The target was D,D-heptose 1,7-bisphosphate phosphatase from Bacteroidota, possibly just one domain of it: MNKCIFLDRDGVLNVERGDYTFRLEDFEIEAGVGEALQRLKAAGYYLVVITNQAGIAKGLYTKEDVLACHEKLQANTGRLIDALYYCPHHPTKTESLARKPGTLMFERAIARFNIDPTISFMVGDQERDLIPAKALGMGTVRVASEVVETDGDHFCHSLLEACDYLLK

The starting design was a 79-residue minibinder: DARRAAVARALGRQYGELVRQDPEDLDDHVIYLVYRFKKHGLLAGPPRPRRPGEPAEAYLVSLLKPEYRRLFREGAARA

In silico complex, binder last:
Amino acid sequence: MNKCIFLDRDGVLNVERGDYTFRLEDFEIEAGVGEALQRLKAAGYYLVVITNQAGIAKGLYTKEDVLACHEKLQANTGRLIDALYYCPHHPTKTESLARKPGTLMFERAIARFNIDPTISFMVGDQERDLIPAKALGMGTVRVASEVVETDGDHFCHSLLEACDYLLK
Amino acid sequence: DARRAAVARALGRQYGELVRQDPEDLDDHVIYLVYRFKKHGLLAGPPRPRRPGEPAEAYLVSLLKPEYRRLFREGAARA
Repeated sequence: MNKCIFLDRDGVLNVERGDYTFRLEDFEIEAGVGEALQRLKAAGYYLVVITNQAGIAKGLYTKEDVLACHEKLQANTGRLIDALYYCPHHPTKTESLARKPGTLMFERAIARFNIDPTISFMVGDQERDLIPAKALGMGTVRVASEVVETDGDHFCHSLLEACDYLLK
Repeated sequence: DARRAAVARALGRQYGELVRQDPEDLDDHVIYLVYRFKKHGLLAGPPRPRRPGEPAEAYLVSLLKPEYRRLFREGAARA
């Protein structure tokens, strides 16, 4: 079984703007992301991006816009990310036993890459992004520019800073 | 049982939605559904490899215990 770092996109890999980020000129890669991804990949982690893109369902931008931003990220960070999973809209109809919204993208990656969640982590910039990872037994890291209270296992100011915790 | 029957129907719907939203990722969706079948005890036995050219839905149905096959198909048809 393999280990993985699951990564939120906005606020972790690219600068959070407080609005939908879909134009290439607005997609600014966070400082230190390239180095962080190199270190995590060198340590044997799969690197998987998990992002909500509700703007697609709202008609604000397209799947192609999301893929273009991802290509900018890959081109500028060494093409180290193994997969992108994005949700174009809020949860579709599911039966009661379907896990809470937010686990689908994680479980797709787990199945595809034979990932052990118990040796894997989610790095996110909002507490609600960490909830499904915790439910799957993953470690959780909250990233924010300002110190915030977190129910996650660890807090850092950036993905690069988080590497010291993730790689210990 | 009724819990597993509900899962089978829900997974059929989820499969249909995944294929509709991301038709180019069909192999990934198949891998995911087999994982969910295993997790919830729906498999009739160890999953065989999918044959070249075999339709994905037919393959997935063939892996299920007989009591879940119709439910999965019904879910998939509704998506």

The site on the target included the helical residues Lys63, Leu104, Glu107, Arg108, Ile110, Ala111 and Arg112, the strand residues Tyr85 and Tyr86, and nearby loops. Every structure and binding outcome here was computed, and none was measured in the laboratory.

At the start, the binder's second helix supplied most of the interface. Its Ile31, Tyr32 and Tyr35 rested against the target's stretch from Leu104 to Ala111, its Asp28 engaged Tyr85 and Arg108, and its Lys39 paired with Glu107. From the first helix and the following loop, the binder's Gln21 and Glu24 reached the target's His89 and Lys63, respectively.

The first variant carried E17A. Put simply, it was predicted to stick to the target about as tightly as before. Position 17, in the binder's first helix, made no lasting contact with the target as either glutamate or alanine. The binder settled somewhat differently, but the acid seemed dispensable. The starting sequence remained the working design.

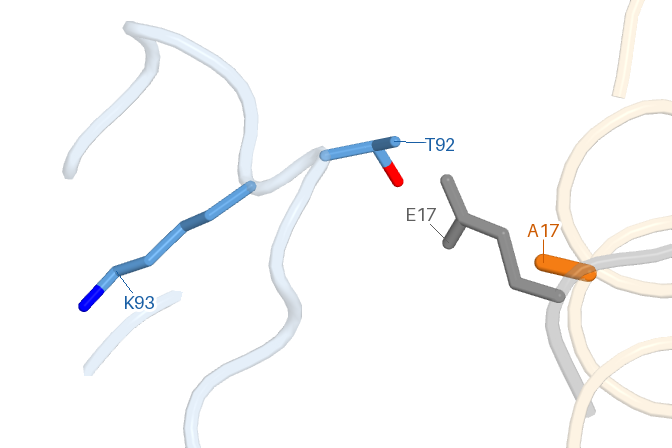
E17A is shown near the target's Thr92 and Lys93, with the old side chain in gray, the new one in orange and target residues in blue. Dashes in these pictures mark polar contacts in a single prediction; some don't hold up in repeat predictions, and the text doesn't count them.

D25Q lowered predicted affinity and was set aside. The binder's Asp25, in the loop between the first two helices, had only grazed the target's Arg108, yet with glutamine the binder could not be placed reliably. A negative charge may have helped near that arginine, or aspartate may have supported the shape of the loop.

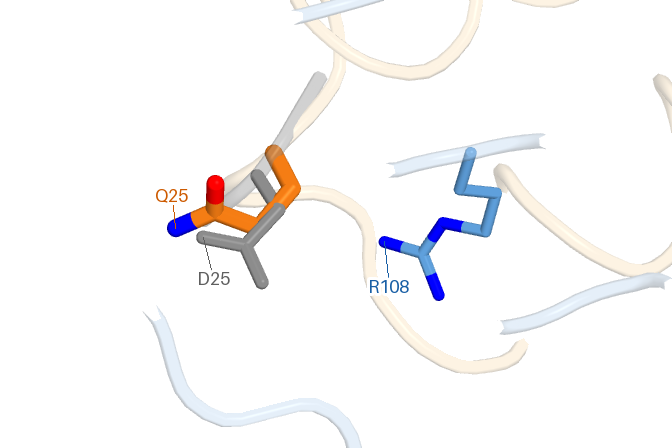
D25Q is shown with the target's Arg108.

For A6K with R36E, the predicted effect on binding was about neutral, and neither edit was kept. Position 6, in the binder's first helix, stayed clear of the target. In the second helix, Arg36 had brushed the target's Glu107, and its replacement put two negative charges close together. The binder moved, and its Tyr35 lost contact with Glu107. These changes looked unfavorable, so the contacts did not explain the even result.

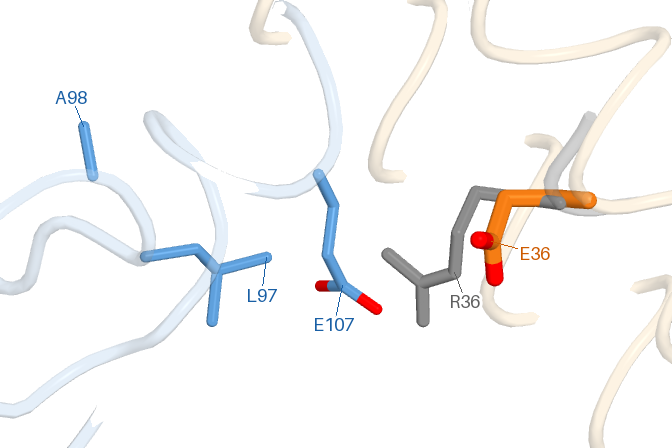
R36E is shown with the target's Leu97, Ala98 and Glu107.

Y35F weakened modelled binding and was dropped. The binder's Tyr35, in the second helix, had lain against the target's Glu107, Ile110 and Ala111, whereas the phenylalanine variant had no trustworthy placement. The edit removed only a hydroxyl, which suggested that a polar tip mattered where the ring met both an acid and nonpolar side chains.

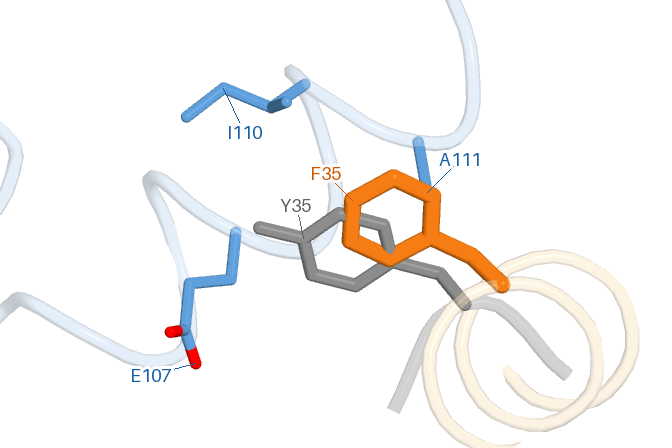
Y35F is shown with the target's Glu107, Ile110 and Ala111.

With E24L and D28N together, the complex was predicted to form less readily. The binder's loop residue Glu24 had made a salt bridge to the target's Lys63, while Asp28 had made one to Arg108 and hydrogen-bonded to Tyr85. Without these acids, the binding arrangement became uncertain. Lost charge pairing was a plausible cause, though neither edit could be blamed individually, and both were discarded.

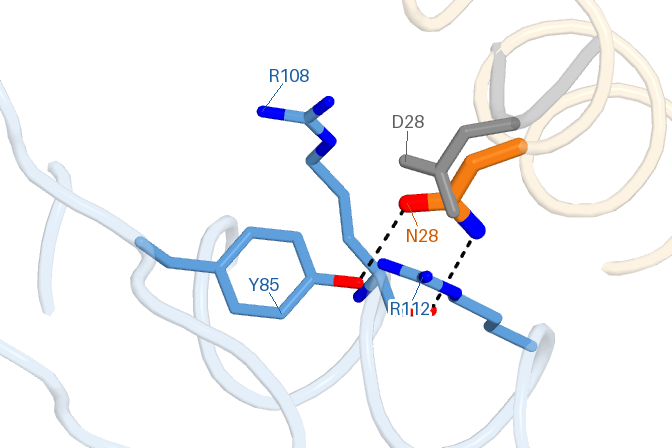
D28N is shown with the target's Tyr85, Arg108 and Arg112.

Predicted affinity was compromised by L18N, so the working design stayed as it was. The binder's Leu18, in the first helix, had made light contact with the target's Leu104 and Arg108, and asparagine left the complex poorly defined. A short polar amide was probably a poor partner for a leucine and the hydrocarbon stem of an arginine.

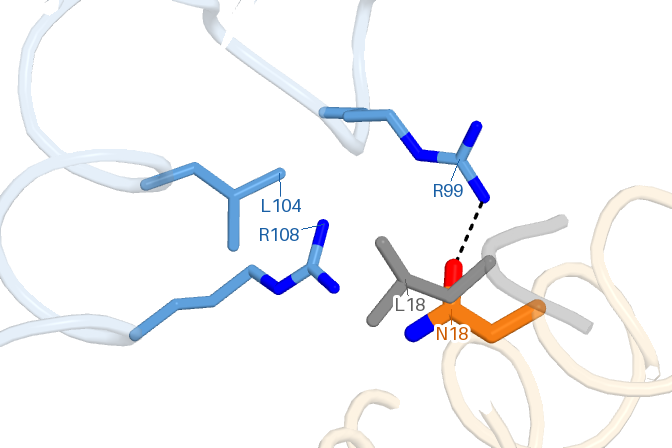
L18N is shown with the target's Arg99, Leu104 and Arg108.

Put simply, G16V made the binder stick more tightly in the prediction, and this variant became the working design. Neither glycine nor valine at this first-helix position held any contact with the target. The gains appeared at the binder's Gln21, which now hydrogen-bonded through its backbone to the target's Lys63, bonded to the backbone of Tyr86 and leaned on Pro88. Glycine makes a helix flexible, so replacing it may have steadied the segment that presented Gln21.

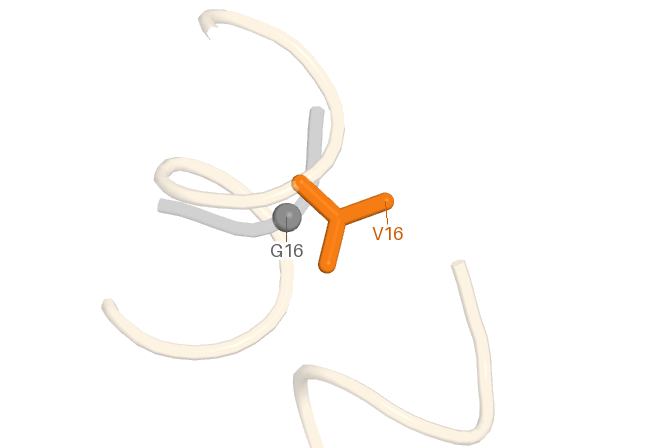
G16V is shown with no target residue near enough to be drawn.

L18Y sharply lowered predicted affinity and was not kept. In the working design, the binder's Leu18 sat against the target's Arg108, but with tyrosine no dependable complex emerged. Aromatic rings can stack well on arginine, yet this one may have been too bulky and rigid for the available space.

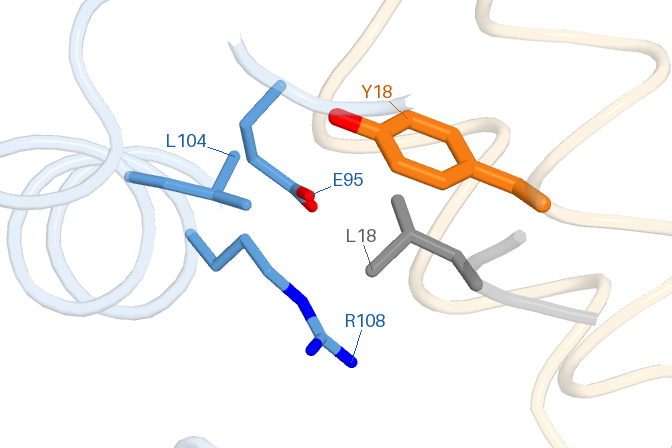
L18Y is shown with the target's Glu95, Leu104 and Arg108.

L18G was strongly unfavorable for computed binding, and leucine was retained. Glycine removed the side chain that had met the target's Arg108, and the binder's position was again uncertain. The edit probably both left a gap and loosened the helix. Taken with asparagine and tyrosine, it pointed to a need for a nonpolar side chain of moderate size.

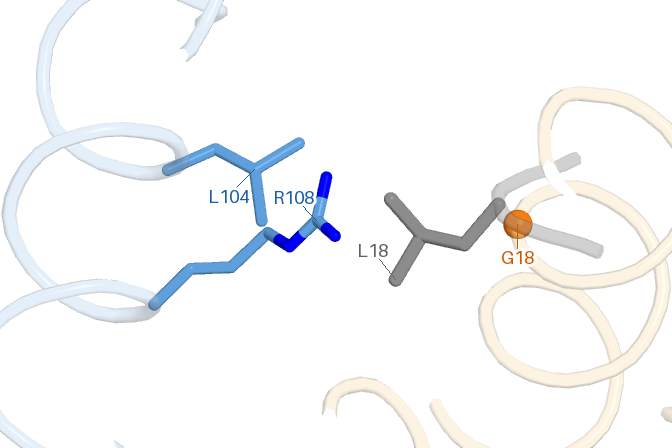
L18G is shown with the target's Leu104 and Arg108.

D28E raised predicted binding and joined G16V in the working design. By this stage, the binder's Asp28 was resting against the target's Arg112 and forming a salt bridge with it. Glutamate kept those interactions, added a salt bridge to Arg108, and both touched and hydrogen-bonded to Tyr85. Its extra methylene apparently let the same charge reach across the arginine pair. The gain came even though the binder's Asp22 lost its links to the target's Lys63 and Tyr86.

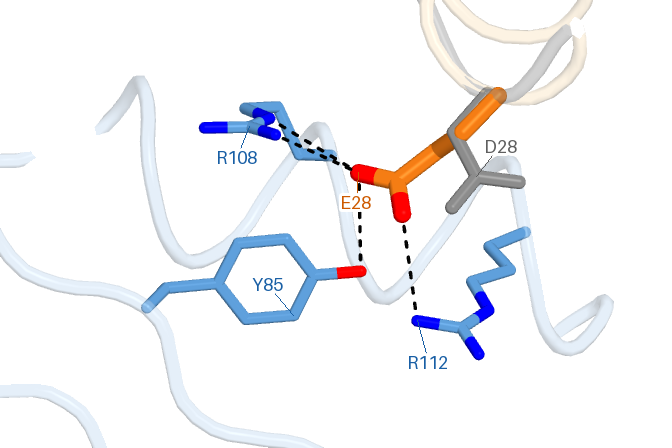
D28E is shown with the target's Tyr85, Arg108 and Arg112.

With V30D, the modelled complex formed more readily, and the edit was carried forward. Position 30, in the binder's second helix, had no persistent target contact before or after. Elsewhere, the binder's Asp22 regained its salt bridge to the target's Lys63, and Gln21 settled against Tyr86. Aspartate often suits the early part of a helix and may have adjusted the preceding loop, but the contacts did not establish how it acted.

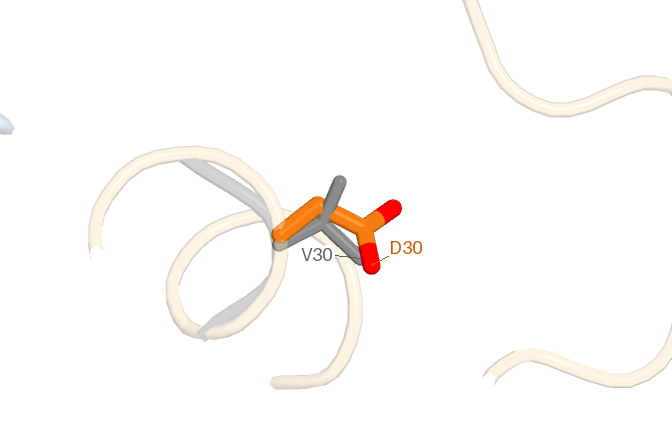
V30D is shown with no target residue within drawing range.

Predicted affinity was essentially unaltered by A6E, which was not adopted. Neither alanine nor glutamate at this first-helix position engaged the target. Since the earlier variant containing Lys6 had also come out about even, this position seemed tolerant of either charge.

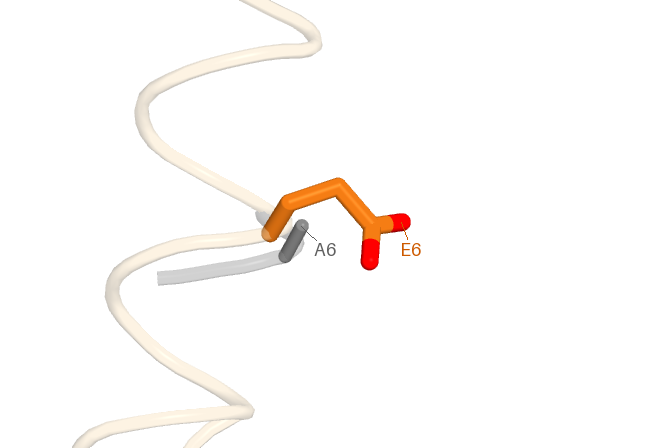
A6E is shown with no target residue close enough to appear.

Put simply, L18M was expected to make the binder stick less tightly, and it was passed over. Methionine lay against the target's Arg108 just as the binder's Leu18 had, so the contacts alone did not account for the loss. Leucine's branched, less flexible shape may have fitted better, which would mean that nonpolar character and similar size were not enough.

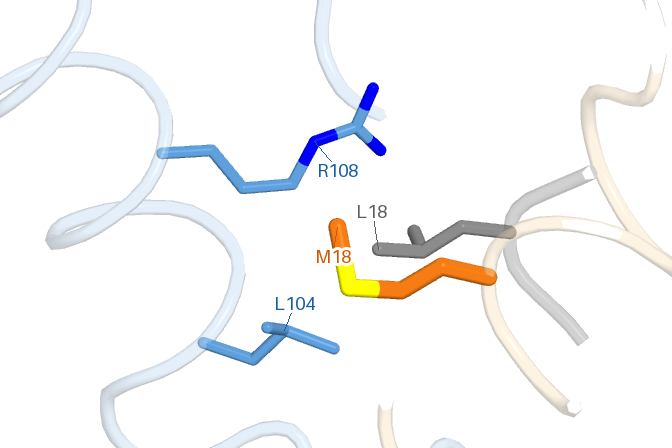
L18M is shown with the target's Leu104 and Arg108.

Together, R36K and R51P raised predicted affinity, and both entered the working design. Where the binder's Arg36 had only skimmed the target's Glu107, lysine lay against it and formed a salt bridge. Position 51, in a binder loop, stayed off the target, although proline may have stiffened that loop. The binder's Gln14 also gained contact with the target's Leu97. The salt bridge was an appealing explanation, but the edits were not tested separately, and the earlier variant with Glu36 had tolerated an acid here.

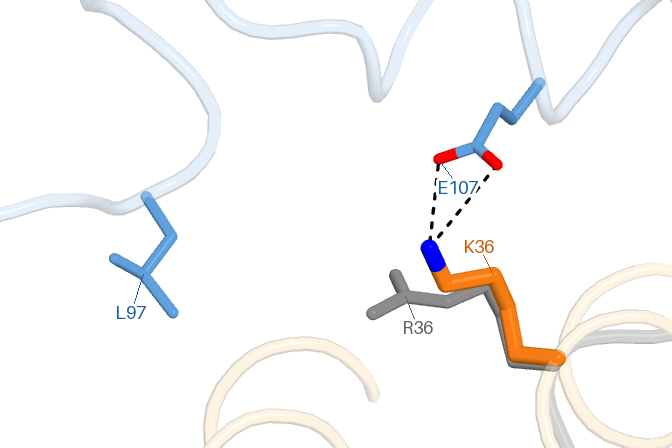
R36K is shown with the target's Leu97 and Glu107.

The pairing of D22Q and K36H was strongly unfavorable in the prediction and was rejected. The binder's loop residue Asp22 had formed salt bridges with the target's Lys63 and Arg108, while glutamine managed only a hydrogen bond to Arg108. Histidine at 36 likewise traded a salt bridge to Glu107 for a hydrogen bond. The binder moved, and although its Asp25 paired with Arg108, its Gln21 lost hold of Lys63 and Tyr86. Neutral hydrogen bonds seemed a poor substitute for the charge pairs, though each edit's share was unknown.

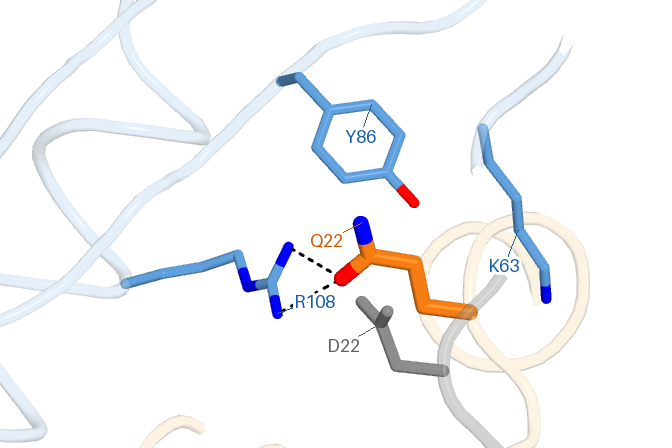
D22Q is shown with the target's Lys63, Tyr86 and Arg108.

Y32W greatly reduced modelled binding and was left out. The binder's Tyr32, in the second helix, had nestled against the target's Leu104, Glu107 and Arg108. Tryptophan kept these partners, reached Leu97 and hydrogen-bonded to Glu107, but the binder shifted. Its Leu18 left Arg108 for Leu97, and its Gln21 exchanged hydrogen bonds with Lys63 and Tyr86 for contacts with Thr94 and Glu95. The larger ring apparently gained local contact at the cost of displacing the first helix.

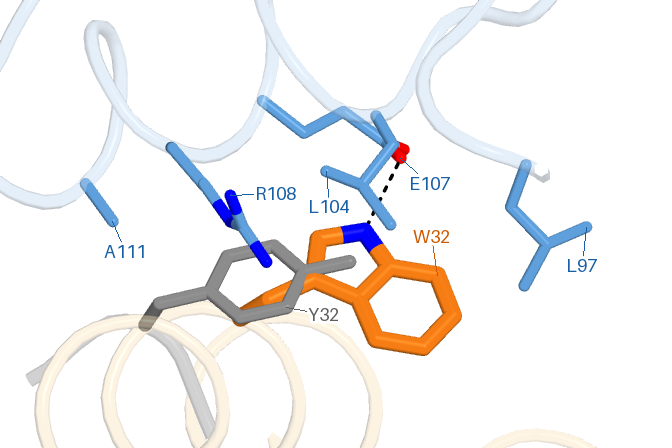
Y32W is shown with the target's Leu97, Leu104, Glu107, Arg108 and Ala111.

The best design overall combined G16V, D28E, V30D, R36K and R51P. It was predicted to bind far better than the starting design, with a confidently modelled interface: DARRAAVARALGRQYVELVRQDPEDLDEHDIYLVYKFKKHGLLAGPPRPRPPGEPAEAYLVSLLKPEYRRLFREGAARA

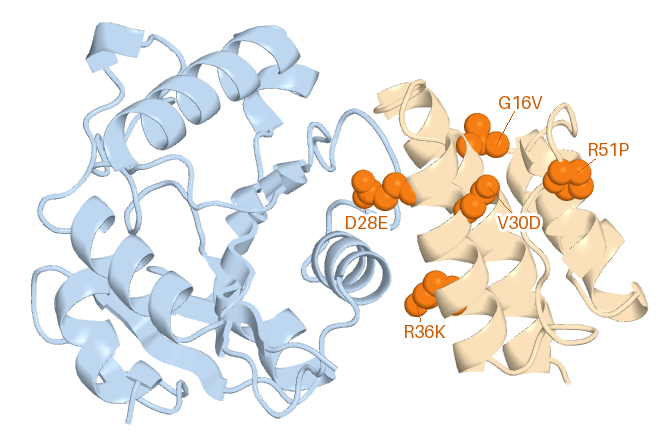
The whole final complex is shown with the target in pale blue, the binder in pale orange and the side chains that differ from the start as orange spheres.

For this target, the predictions favored a nonpolar core with complementary charges around it. In that core, the binder's Leu18 and Tyr32 covered the target's Leu104 and Arg108, with Gln14 alongside at Leu97 and Leu104. The binder's Ile31 met Ala111, and its Tyr35 lay over Ile110 and Ala111 while hydrogen-bonding to Glu107. Around them, the favored design offered a long acid at 28 for the target's Tyr85, Arg108 and Arg112, an aspartate at 22 for Lys63 and Arg108, and lysines at 36 and 39 for Glu107. The binder's Gln21 anchored the edge at Lys63, Tyr86 and Pro88. Away from the interface, Val16 and Asp30 were preferred, while positions 6 and 17 appeared tolerant.

The predictions argued against replacing Leu18 with any of the alternatives tried, enlarging Tyr32, removing the hydroxyl of Tyr35 or neutralizing Asp25. They also disfavored the paired edits that removed charges at 24 and 28 or at 22 and 36. Above all, they favored a close fit that kept both binder helices seated over one that simply added contacts at a single position.